Side-chain swaps in a minibinder against a Rhizobiaceae DUF3168 domain-containing protein

The starting design was a 69-residue minibinder that laid its second strand alongside a strand of the target, a DUF3168 domain-containing protein from Rhizobiaceae. All structures and all changes in binding described here were computed, and none was checked by measurement.

Target sequence: MSVSVSLQDLVLDLLKSARAVSDIVNGRIIDGPDEDTTFPFISFGPDDSVRDDAECIPGRRQTMQLDCWSRDQGKLWPCKRLVDAVVGALHEAEGELSVGALASLRVVLARTFLDGDGKTAHGVVQVTATVEEPVE

Starting binder: GLVDIVLKSGSYKESVLLDYDPDLSEREFLSVIYDLILTMPRFKNGNVTVEVYDKDGNKKTYELYVDDQ

A model of the two together, with the target as the first chain:
């Protein structure tokens, strides 16, 4: 199991256990949503772990993106509420990874805006984890 | 920490939470915001109003002119 998968599993568990999140999405935290997916929901965005892995650092920095989605007649604030709940669940959260040791988890950027169709609100939450890998 | 920001251009706006170094000067902070705006197609080539909210809800407003060639 990779650090990326271990981090995604932890993030999923944190979101599932946060009442502020679950009250909004009712368990709809989805990998690979389709056009029939019920709003509101959270999806896992592209995994951007392409960092400076060439630097010989004993720890590892892993970044991942979450996408928050709502459709409320072009209104932004329901998506902003979901984004705020996700940030509350993840920013500076503690937890155990199955691979490595979580040193820190931080939300580095969250954006909330209307999508190009003017009907769908989209939240982007970018999270960075610092992970200490065991020495073999 | 996280800072609460609203970016506005015309009728378009985005709500932003940004993790920043609180030791940044105002000029350095605005430079970070400018660079962020350059990644946002809806805010390029024009005046962008930047509203920054503190923890008490007080607002400080800046105007940035963005010219992305």
């Amino acid at each position: 199991m990779s650090v990326s998968v271990s981090l995604q599993d932890l993030v999923l568990d944190l979101l599932k256990s946060a009442r502020a999140v679950s009250d909004i999405v009712n368990g709809r935290i989805i990998d690979g949503p389709d056009e029939d997916t019920t709003f509101p929901f959270i999806s896992f965005g592209p995994d951007d772990s392409v960092r400076d892995d060439a630097e010989c650092i004993p720890g590892r920095r892993q970044t991942m993106q979450l996408d928050c989605w709502s459709r409320d007649q072009g209104k932004l604030w329901p998506c902003k509420r979901l984004v705020d709940a996700v940030v509350g669940a993840l920013h500076e959260a503690e937890g155990e990874l199955s691979v490595g040791a979580l040193a820190s988890l931080r939300v580095v950027l969250a954006r909330t805006f209307l999508d190009g169709d003017g009907k769908t609100a989209h939240g982007v939450v970018q999270v960075t984890a610092t992970v200490e890998e065991p020495v073999e | 920490g996280l800072v609460d920001i609203v970016l506005k251009s015309g009728s378009y706006k985005e709500s932003v939470l940004l993790d920043y170094d609180p030791d940044l000067s105002e000029r350095e902070f605005l430079s970070v915001i400018y660079d962020l705006i350059l990644t946002m197609p809806r805010f390029k080539n024009g005046n962008v109003t930047v509203e920054v909210y503190d923890k008490d809800g007080n607002k400080k407003t800046y105007e940035l002119y963005v010219d992305d060639q």

Binder residues S15, L17 and D19 made backbone hydrogen bonds with target residues T112, A110 and V108, respectively. Salt bridges flanked this pairing, from binder E14 to target R111 and from binder D19 to target R106. Binder L2, L36 and M40 rested against target H91, L109 and R111, respectively. Throughout, positions up to 69 are the binder's and higher numbers are the target's. A script chose the swaps and made each candidate from the parent, meaning the best design up to that point.

The first candidate was L2V/L17Q/L18H/D19P. In the parent, L2 lay against H91, L17 against V87 and A110, and L18 grazed V108 and L109, while D19 held R106 and V108. The set was predicted to be very harmful, and the binder could not be placed reliably. Proline lacks the amide hydrogen used in strand pairing, and glutamine brought a polar group to a nonpolar contact, so either may have contributed.

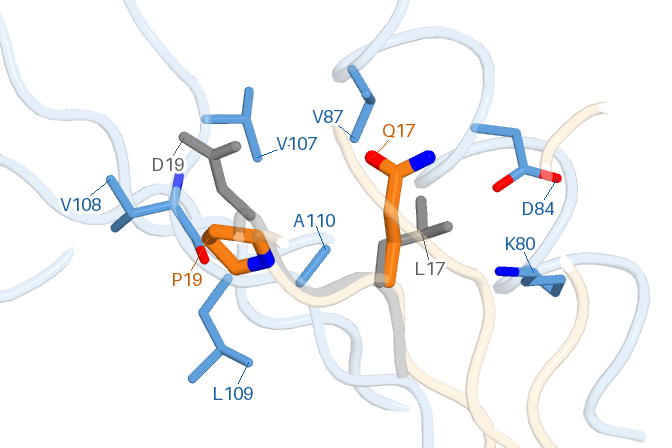
L17Q and D19P laid onto the parent's pose near target V87, V108 and A110, with old side chains gray, new ones orange and target residues blue. Each close-up shows one of several predicted models, with close polar atoms joined by dashes; the text follows the consensus of the predictions, so the two can differ.

L2F/S15A/L17F/D19S changed the residues contacting H91, V87 and R106, along with S15, whose side chain hydrogen-bonded to K80. It ranked far worse and gave no trustworthy complex. Alanine has no hydroxyl and serine no charge, so two polar links were probably lost together.

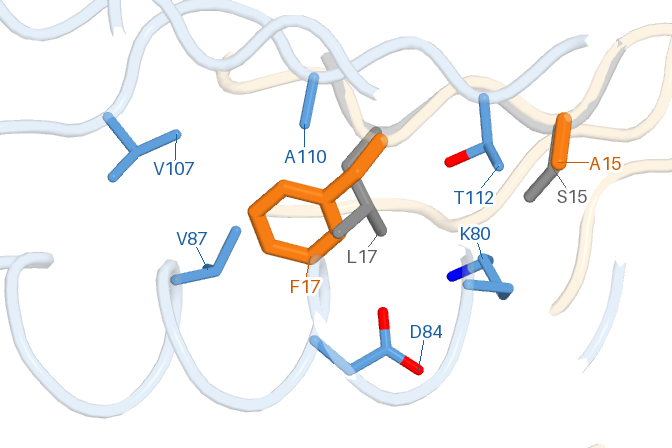
L17F and S15A with target K80, V87, A110 and T112.

In E14L/L36V, the old glutamate had paired with R111 and leaned on F113, and the old helix leucine had covered L109. The pair was computed to be strongly unfavorable, with no dependable binding mode. Leucine cannot form a salt bridge and valine has a shorter reach, though the two effects were not separated.

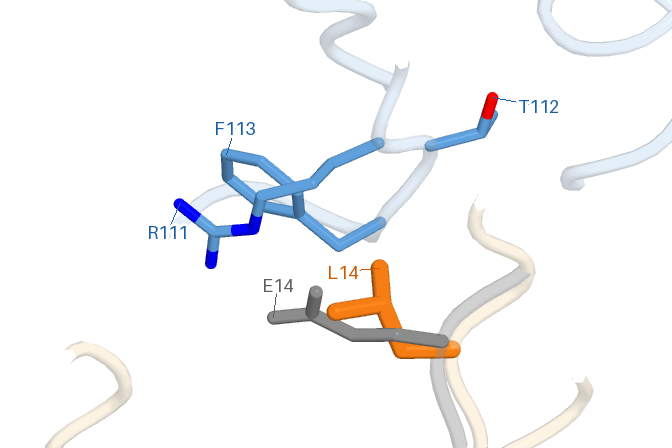
E14L laid onto the parent's pose beside target R111, T112 and F113.

S15D/V16A/L18I/R42Y replaced the partner of K80 and three residues in only light contact: V16 with L109 and A110, L18 with V108 and L109, and loop residue R42 with L114 to G116. The candidate was expected to be a much weaker binder, and its position was unresolved. Aspartate might seem a good match for K80, but any benefit was not evident in this combination.

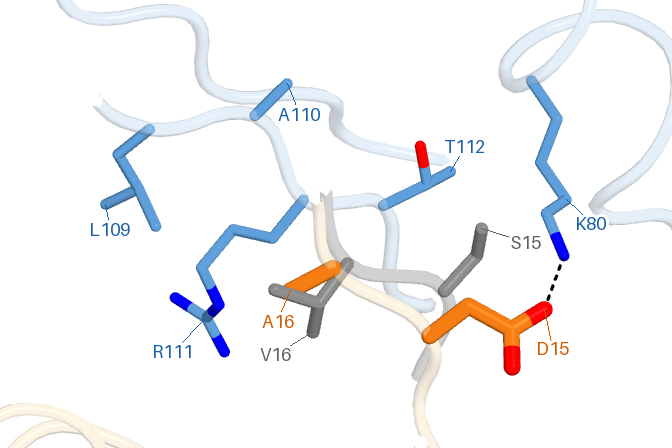
S15D and V16A with target K80, L109, A110 and R111.

Y12E/L17F/L18F/D19S altered Y12, which brushed F113, and the three strand residues running along V108 to A110. These swaps were predicted to destabilize the complex severely, leaving no clear pose. Adjacent phenylalanines may have crowded the paired strands, and serine again gave up the charge facing R106.

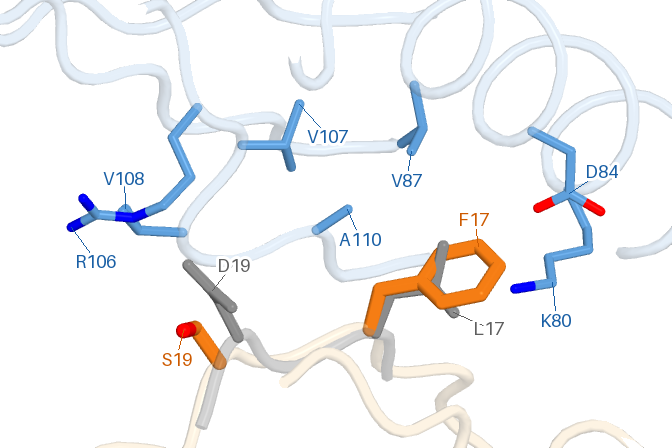
L17F and D19S with target V87, R106, V108 and A110.

Next came L2N/Y12L/L17V/R42S, at the contacts with H91 and V87 and the fringe near F113 to G116. It ranked far below the parent and could not be docked with confidence. Both leucines had been exchanged for smaller residues, which plausibly reduced the nonpolar surface meeting the target.

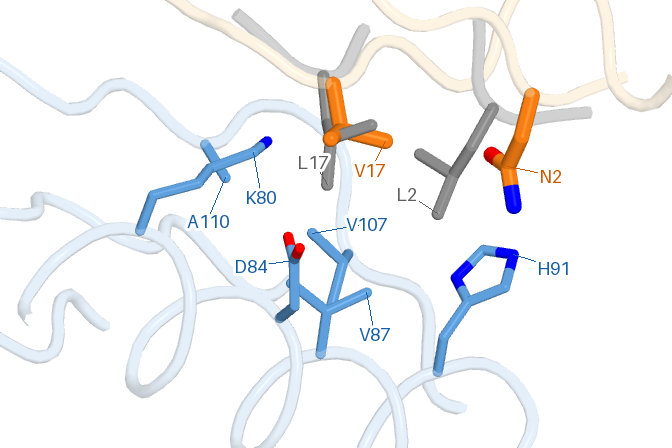
L17V and L2N laid onto the parent's pose near target V87, H91 and A110.

S15H/V16Q changed the serine that bound K80 and T112 and the neighboring valine that skimmed L109 and A110. The computed effect was highly unfavorable, and no reliable arrangement emerged. A histidine ring may be too large for the space beside K80, although the loss of a strand-favoring valine could also have mattered.

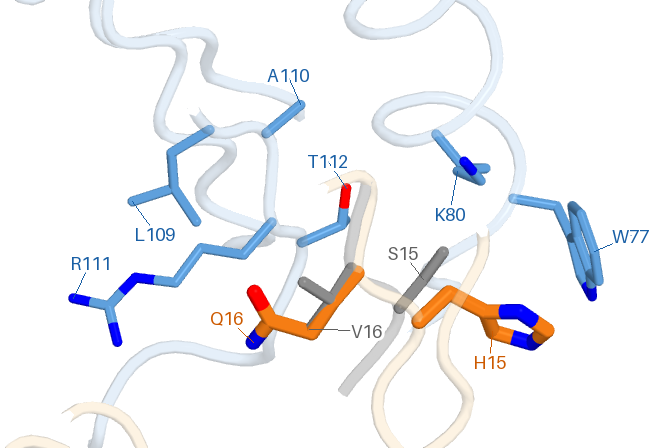
S15H and V16Q with target K80, A110, R111 and T112.

In K13A/L18Y/L24I/E26R, only L18 had touched the target with any regularity, and then lightly, at V108 and L109. The candidate was predicted to bind far more weakly, with an uncertain placement. The parent's contacts did not explain so large a loss; tyrosine's bulk or an effect on the binder's own fold were possibilities.

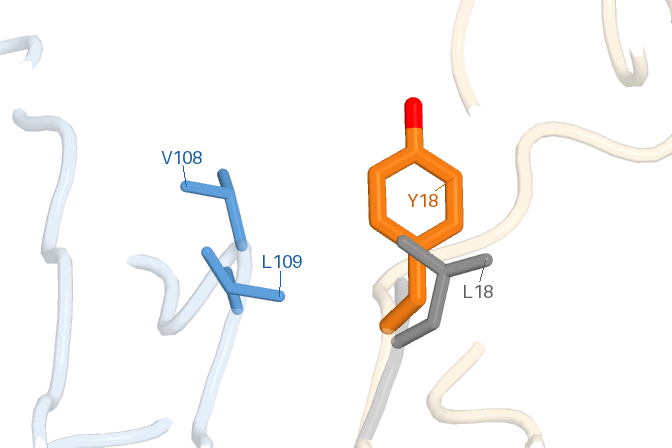
L18Y beside target V108 and L109.

D19M was a single swap of the aspartate that formed a salt bridge with R106 and met V108 through both backbone and side chain. It was predicted to be very harmful, and the model no longer settled on a pose. Methionine can make the same backbone hydrogen bonds, so the likeliest cause was the side chain, and particularly the missing negative charge opposite R106.

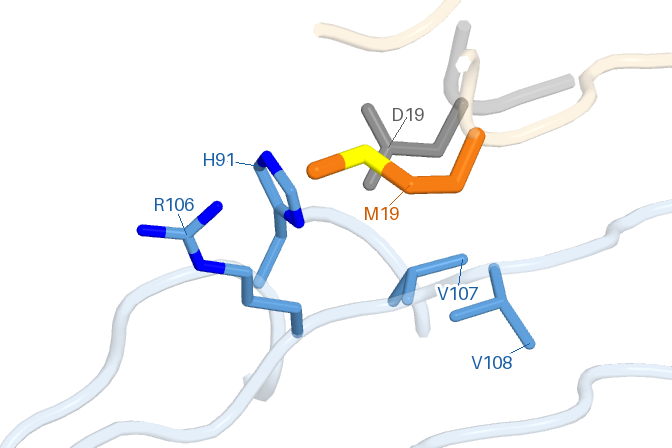
D19M with target H91, R106, V107 and V108.

Y12Q/E14K/S15H/L36I involved the binder's contacts with F113, R111, K80 and L109. This candidate ranked much worse and lacked a credible pose. Lysine put a positive charge where glutamate had paired with R111, making repulsion a reasonable suspect among the four changes.

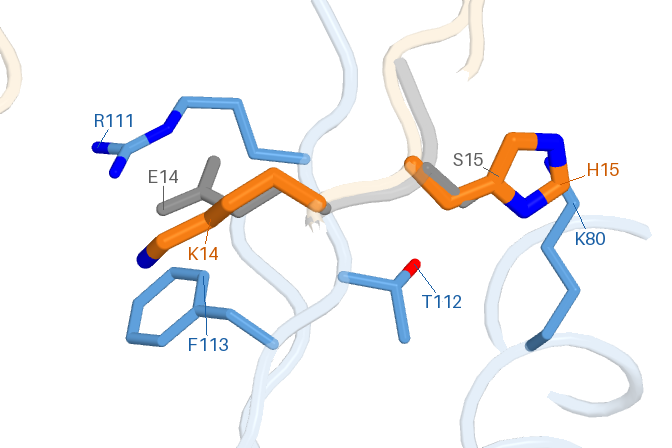
S15H and E14K laid onto the parent's pose near target K80, R111 and F113.

M40I changed only the loop methionine that rested on R111. The swap was predicted to be helpful, and the candidate became the parent. I40 kept the same contact, so no new partner accounted for the gain. A branched, less flexible side chain may have sat more steadily against the aliphatic part of the arginine.

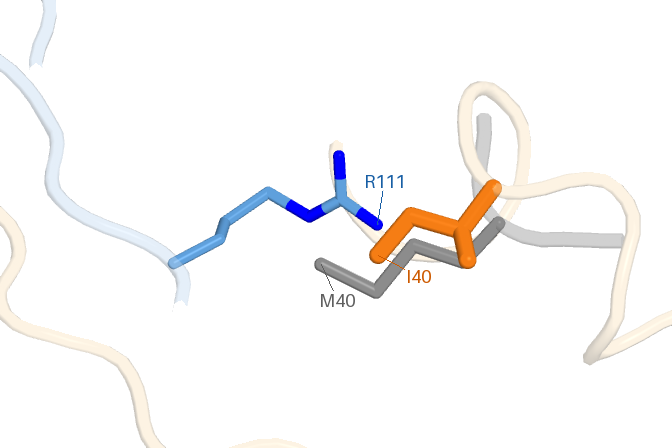
M40I beside target R111.

K13I/E14L/D19A/R42H replaced the acidic partners of R111 and R106, together with K13, which in this parent grazed L76, T112 and F113, and R42, which grazed L114 to G116. It was computed to be very unfavorable, with no well-defined complex. Neither salt bridge could form, which probably accounted for much of the drop.

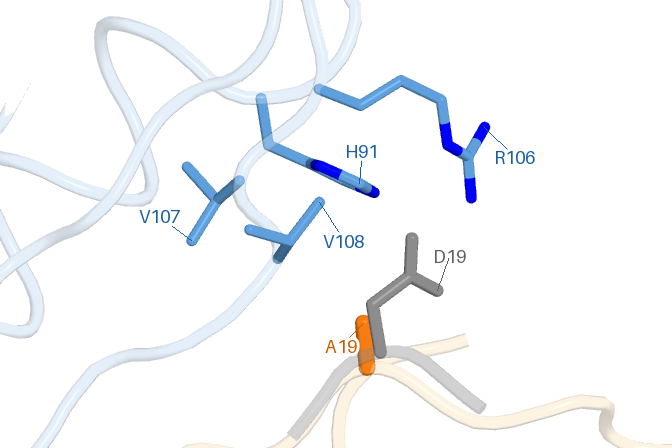
D19A with target H91, R106, V107 and V108.

L2F/L17Y put aromatic rings in place of the leucines lying against H91 and against V87 and A110. A much weaker binder was expected, and its location on the target was unclear. The space beside the target's V87 helix may be too tight for a ring, but neither swap was tried alone.

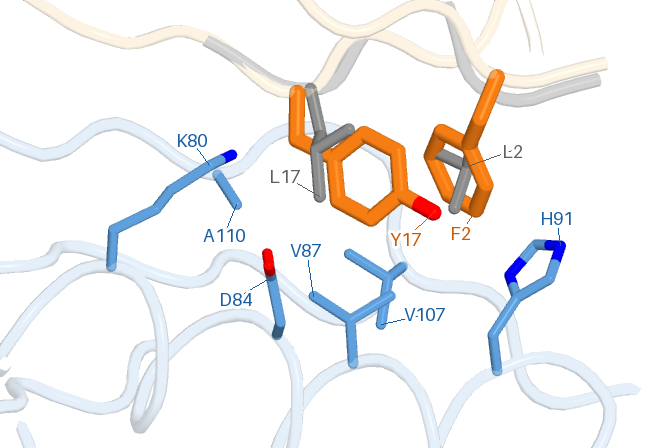
L17Y and L2F with target D84, V87, H91 and A110.

K8R/S9K/L17I/Q69N combined three positions that had no persistent target contact with the leucine facing V87 and A110. The candidate ranked better and was carried forward with all four swaps. I17 kept the backbone bond and side-chain contact with A110, though V87 was not a steady partner in this model, and the other three residues still made no lasting contact. Isoleucine is the same size as leucine and favors strands, which may have helped, but the gain belonged to the set as a whole.

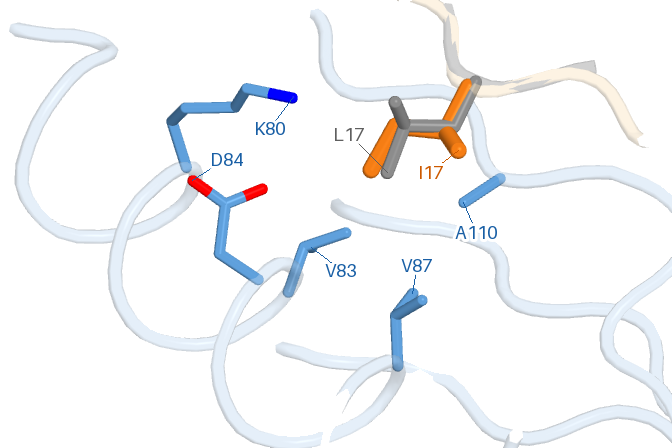
L17I with target K80, V83, D84, V87 and A110.

In L2I/Y12H/L36N/R42M, L2 had contacted H91, Y12 had brushed F113 and L114, L36 had covered L109, and R42 by then had no regular partner. The swaps were predicted to destabilize the complex greatly, and no convincing pose was found. Asparagine is a poor match for a leucine surface, so the change opposite L109 was one plausible cause.

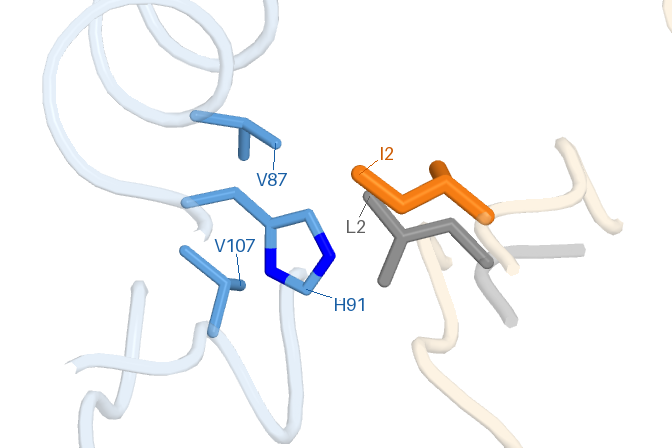
L2I with target V87, H91 and V107.

G1E/I17K/D19M/R42S changed a glycine marginally touching R106, the strand residues paired with A110 and V108, and the uninvolved R42. It ranked far worse, without a dependable placement. D19M had been enough for such a loss in an earlier parent, and a new acid at position 1 evidently did not compensate here. Lysine also brought charge to a nonpolar contact.

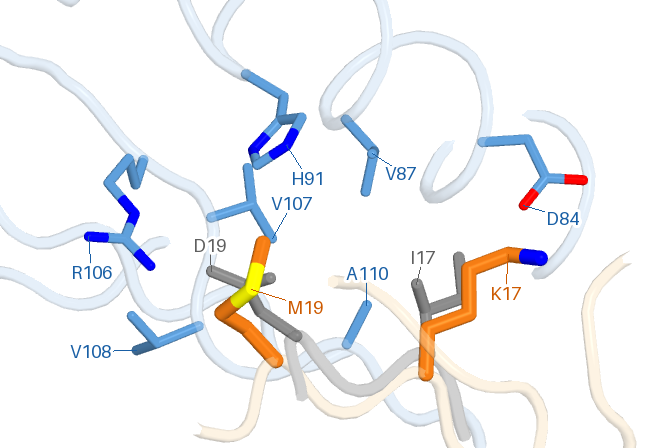
I17K and D19M with target D84, V87, R106, V108 and A110.

F29L/R42Q altered a helix residue and a loop residue, neither in steady contact with the target. The pair was computed to be favorable, and both swaps passed into the new parent. L29 and Q42 made no steady contacts either, so the interface offered no explanation. An indirect effect through the binder's packing or charge was possible.

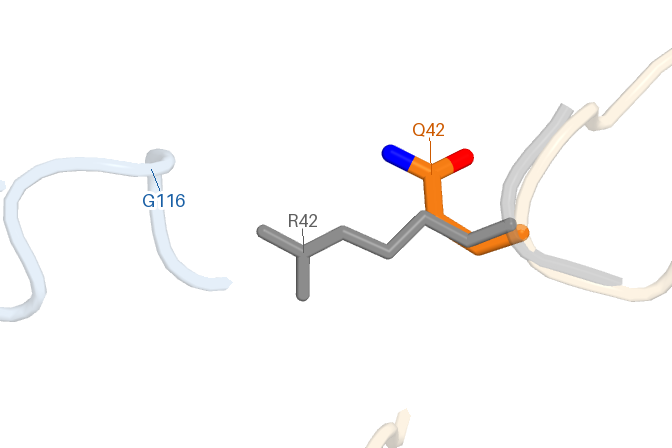
R42Q near target G116.

L36Y enlarged the helix residue that lay against L109. The swap was predicted to be harmful, and the parent was kept. Y36 still met L109 and added packing and a hydrogen bond with R111, while binder L18 gained contact with L109, but I40 lost its hold on R111. The tyrosine seemed to have displaced I40, so the new contacts came at the price of an existing one.

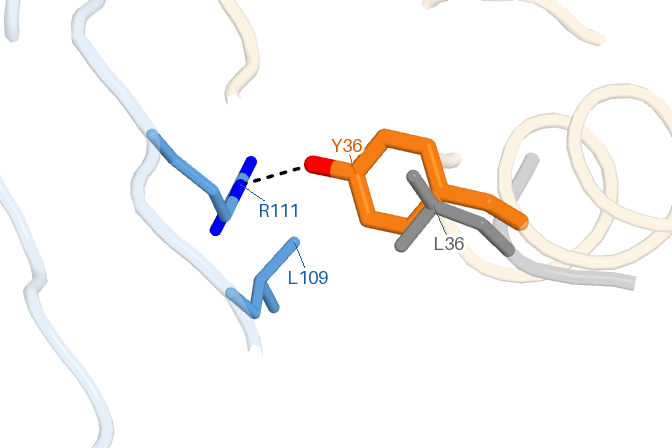
L36Y with target L109 and R111.

S15A/I17M/L18Q/D19I changed the three residues paired with T112, A110 and V108, whose side chains reached K80, V87 and R106, plus the lightly engaged L18. The candidate was expected to be a far weaker binder and was not carried forward. It adopted a different pose: A15 met F113, M17 met R111, Q18 took over the backbone bond to A110, and I19 only skimmed V108 and L109. The strand appeared to have slipped out of register, perhaps because the side chains that had located it at K80 and R106 were gone.

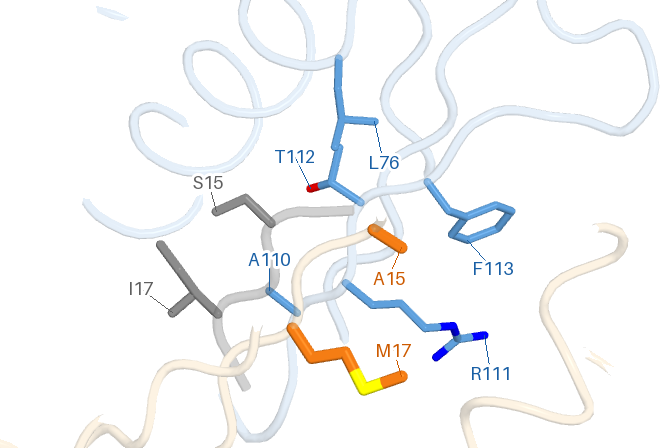
I17M and S15A near target A110, R111, T112 and F113, with the old binder laid onto the new pose.

The best design overall carried K8R/S9K/L17I/F29L/M40I/R42Q/Q69N and ranked far better than the start. Its confidently predicted interface preserved the original strand pairing and both salt bridges, with I17 against V87 and A110 and I40 against R111.

Final binder: GLVDIVLRKGSYKESVILDYDPDLSERELLSVIYDLILTIPQFKNGNVTVEVYDKDGNKKTYELYVDDN

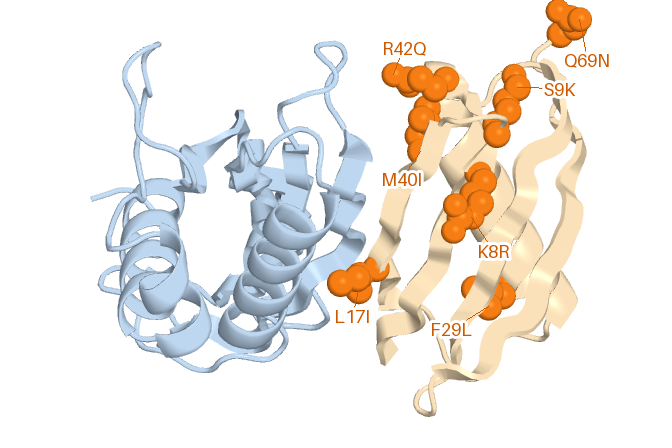
The whole final complex, with the target pale blue, the binder pale orange and side chains that differ from the start as orange spheres.

For this target, the predictions favored a binder strand paired with V108, A110 and T112 through positions 19, 17 and 15. The clearest side-chain preference was for aspartate at 19, facing R106, where one swap sufficed to lose the pose. They also favored keeping glutamate at 14 opposite R111 and F113, a small hydrogen-bonding serine at 15 beside K80, and leucine at 2 against H91, although those positions were only ever changed alongside others. Medium-sized aliphatic residues suited the remaining contacts: isoleucine or leucine at 17 by V87 and A110, leucine at 36 on L109, and isoleucine in preference to methionine at 40 on R111.

The predictions argued against removing the acids that face the target's arginines and against tyrosine at 36, despite its added hydrogen bond. Aromatic, polar or charged residues at 17 appeared only in combinations that ranked far worse, which made them doubtful choices without proving them responsible. The computed gains came from designs that changed the contacting side chains conservatively, or not at all, and left the strand in register.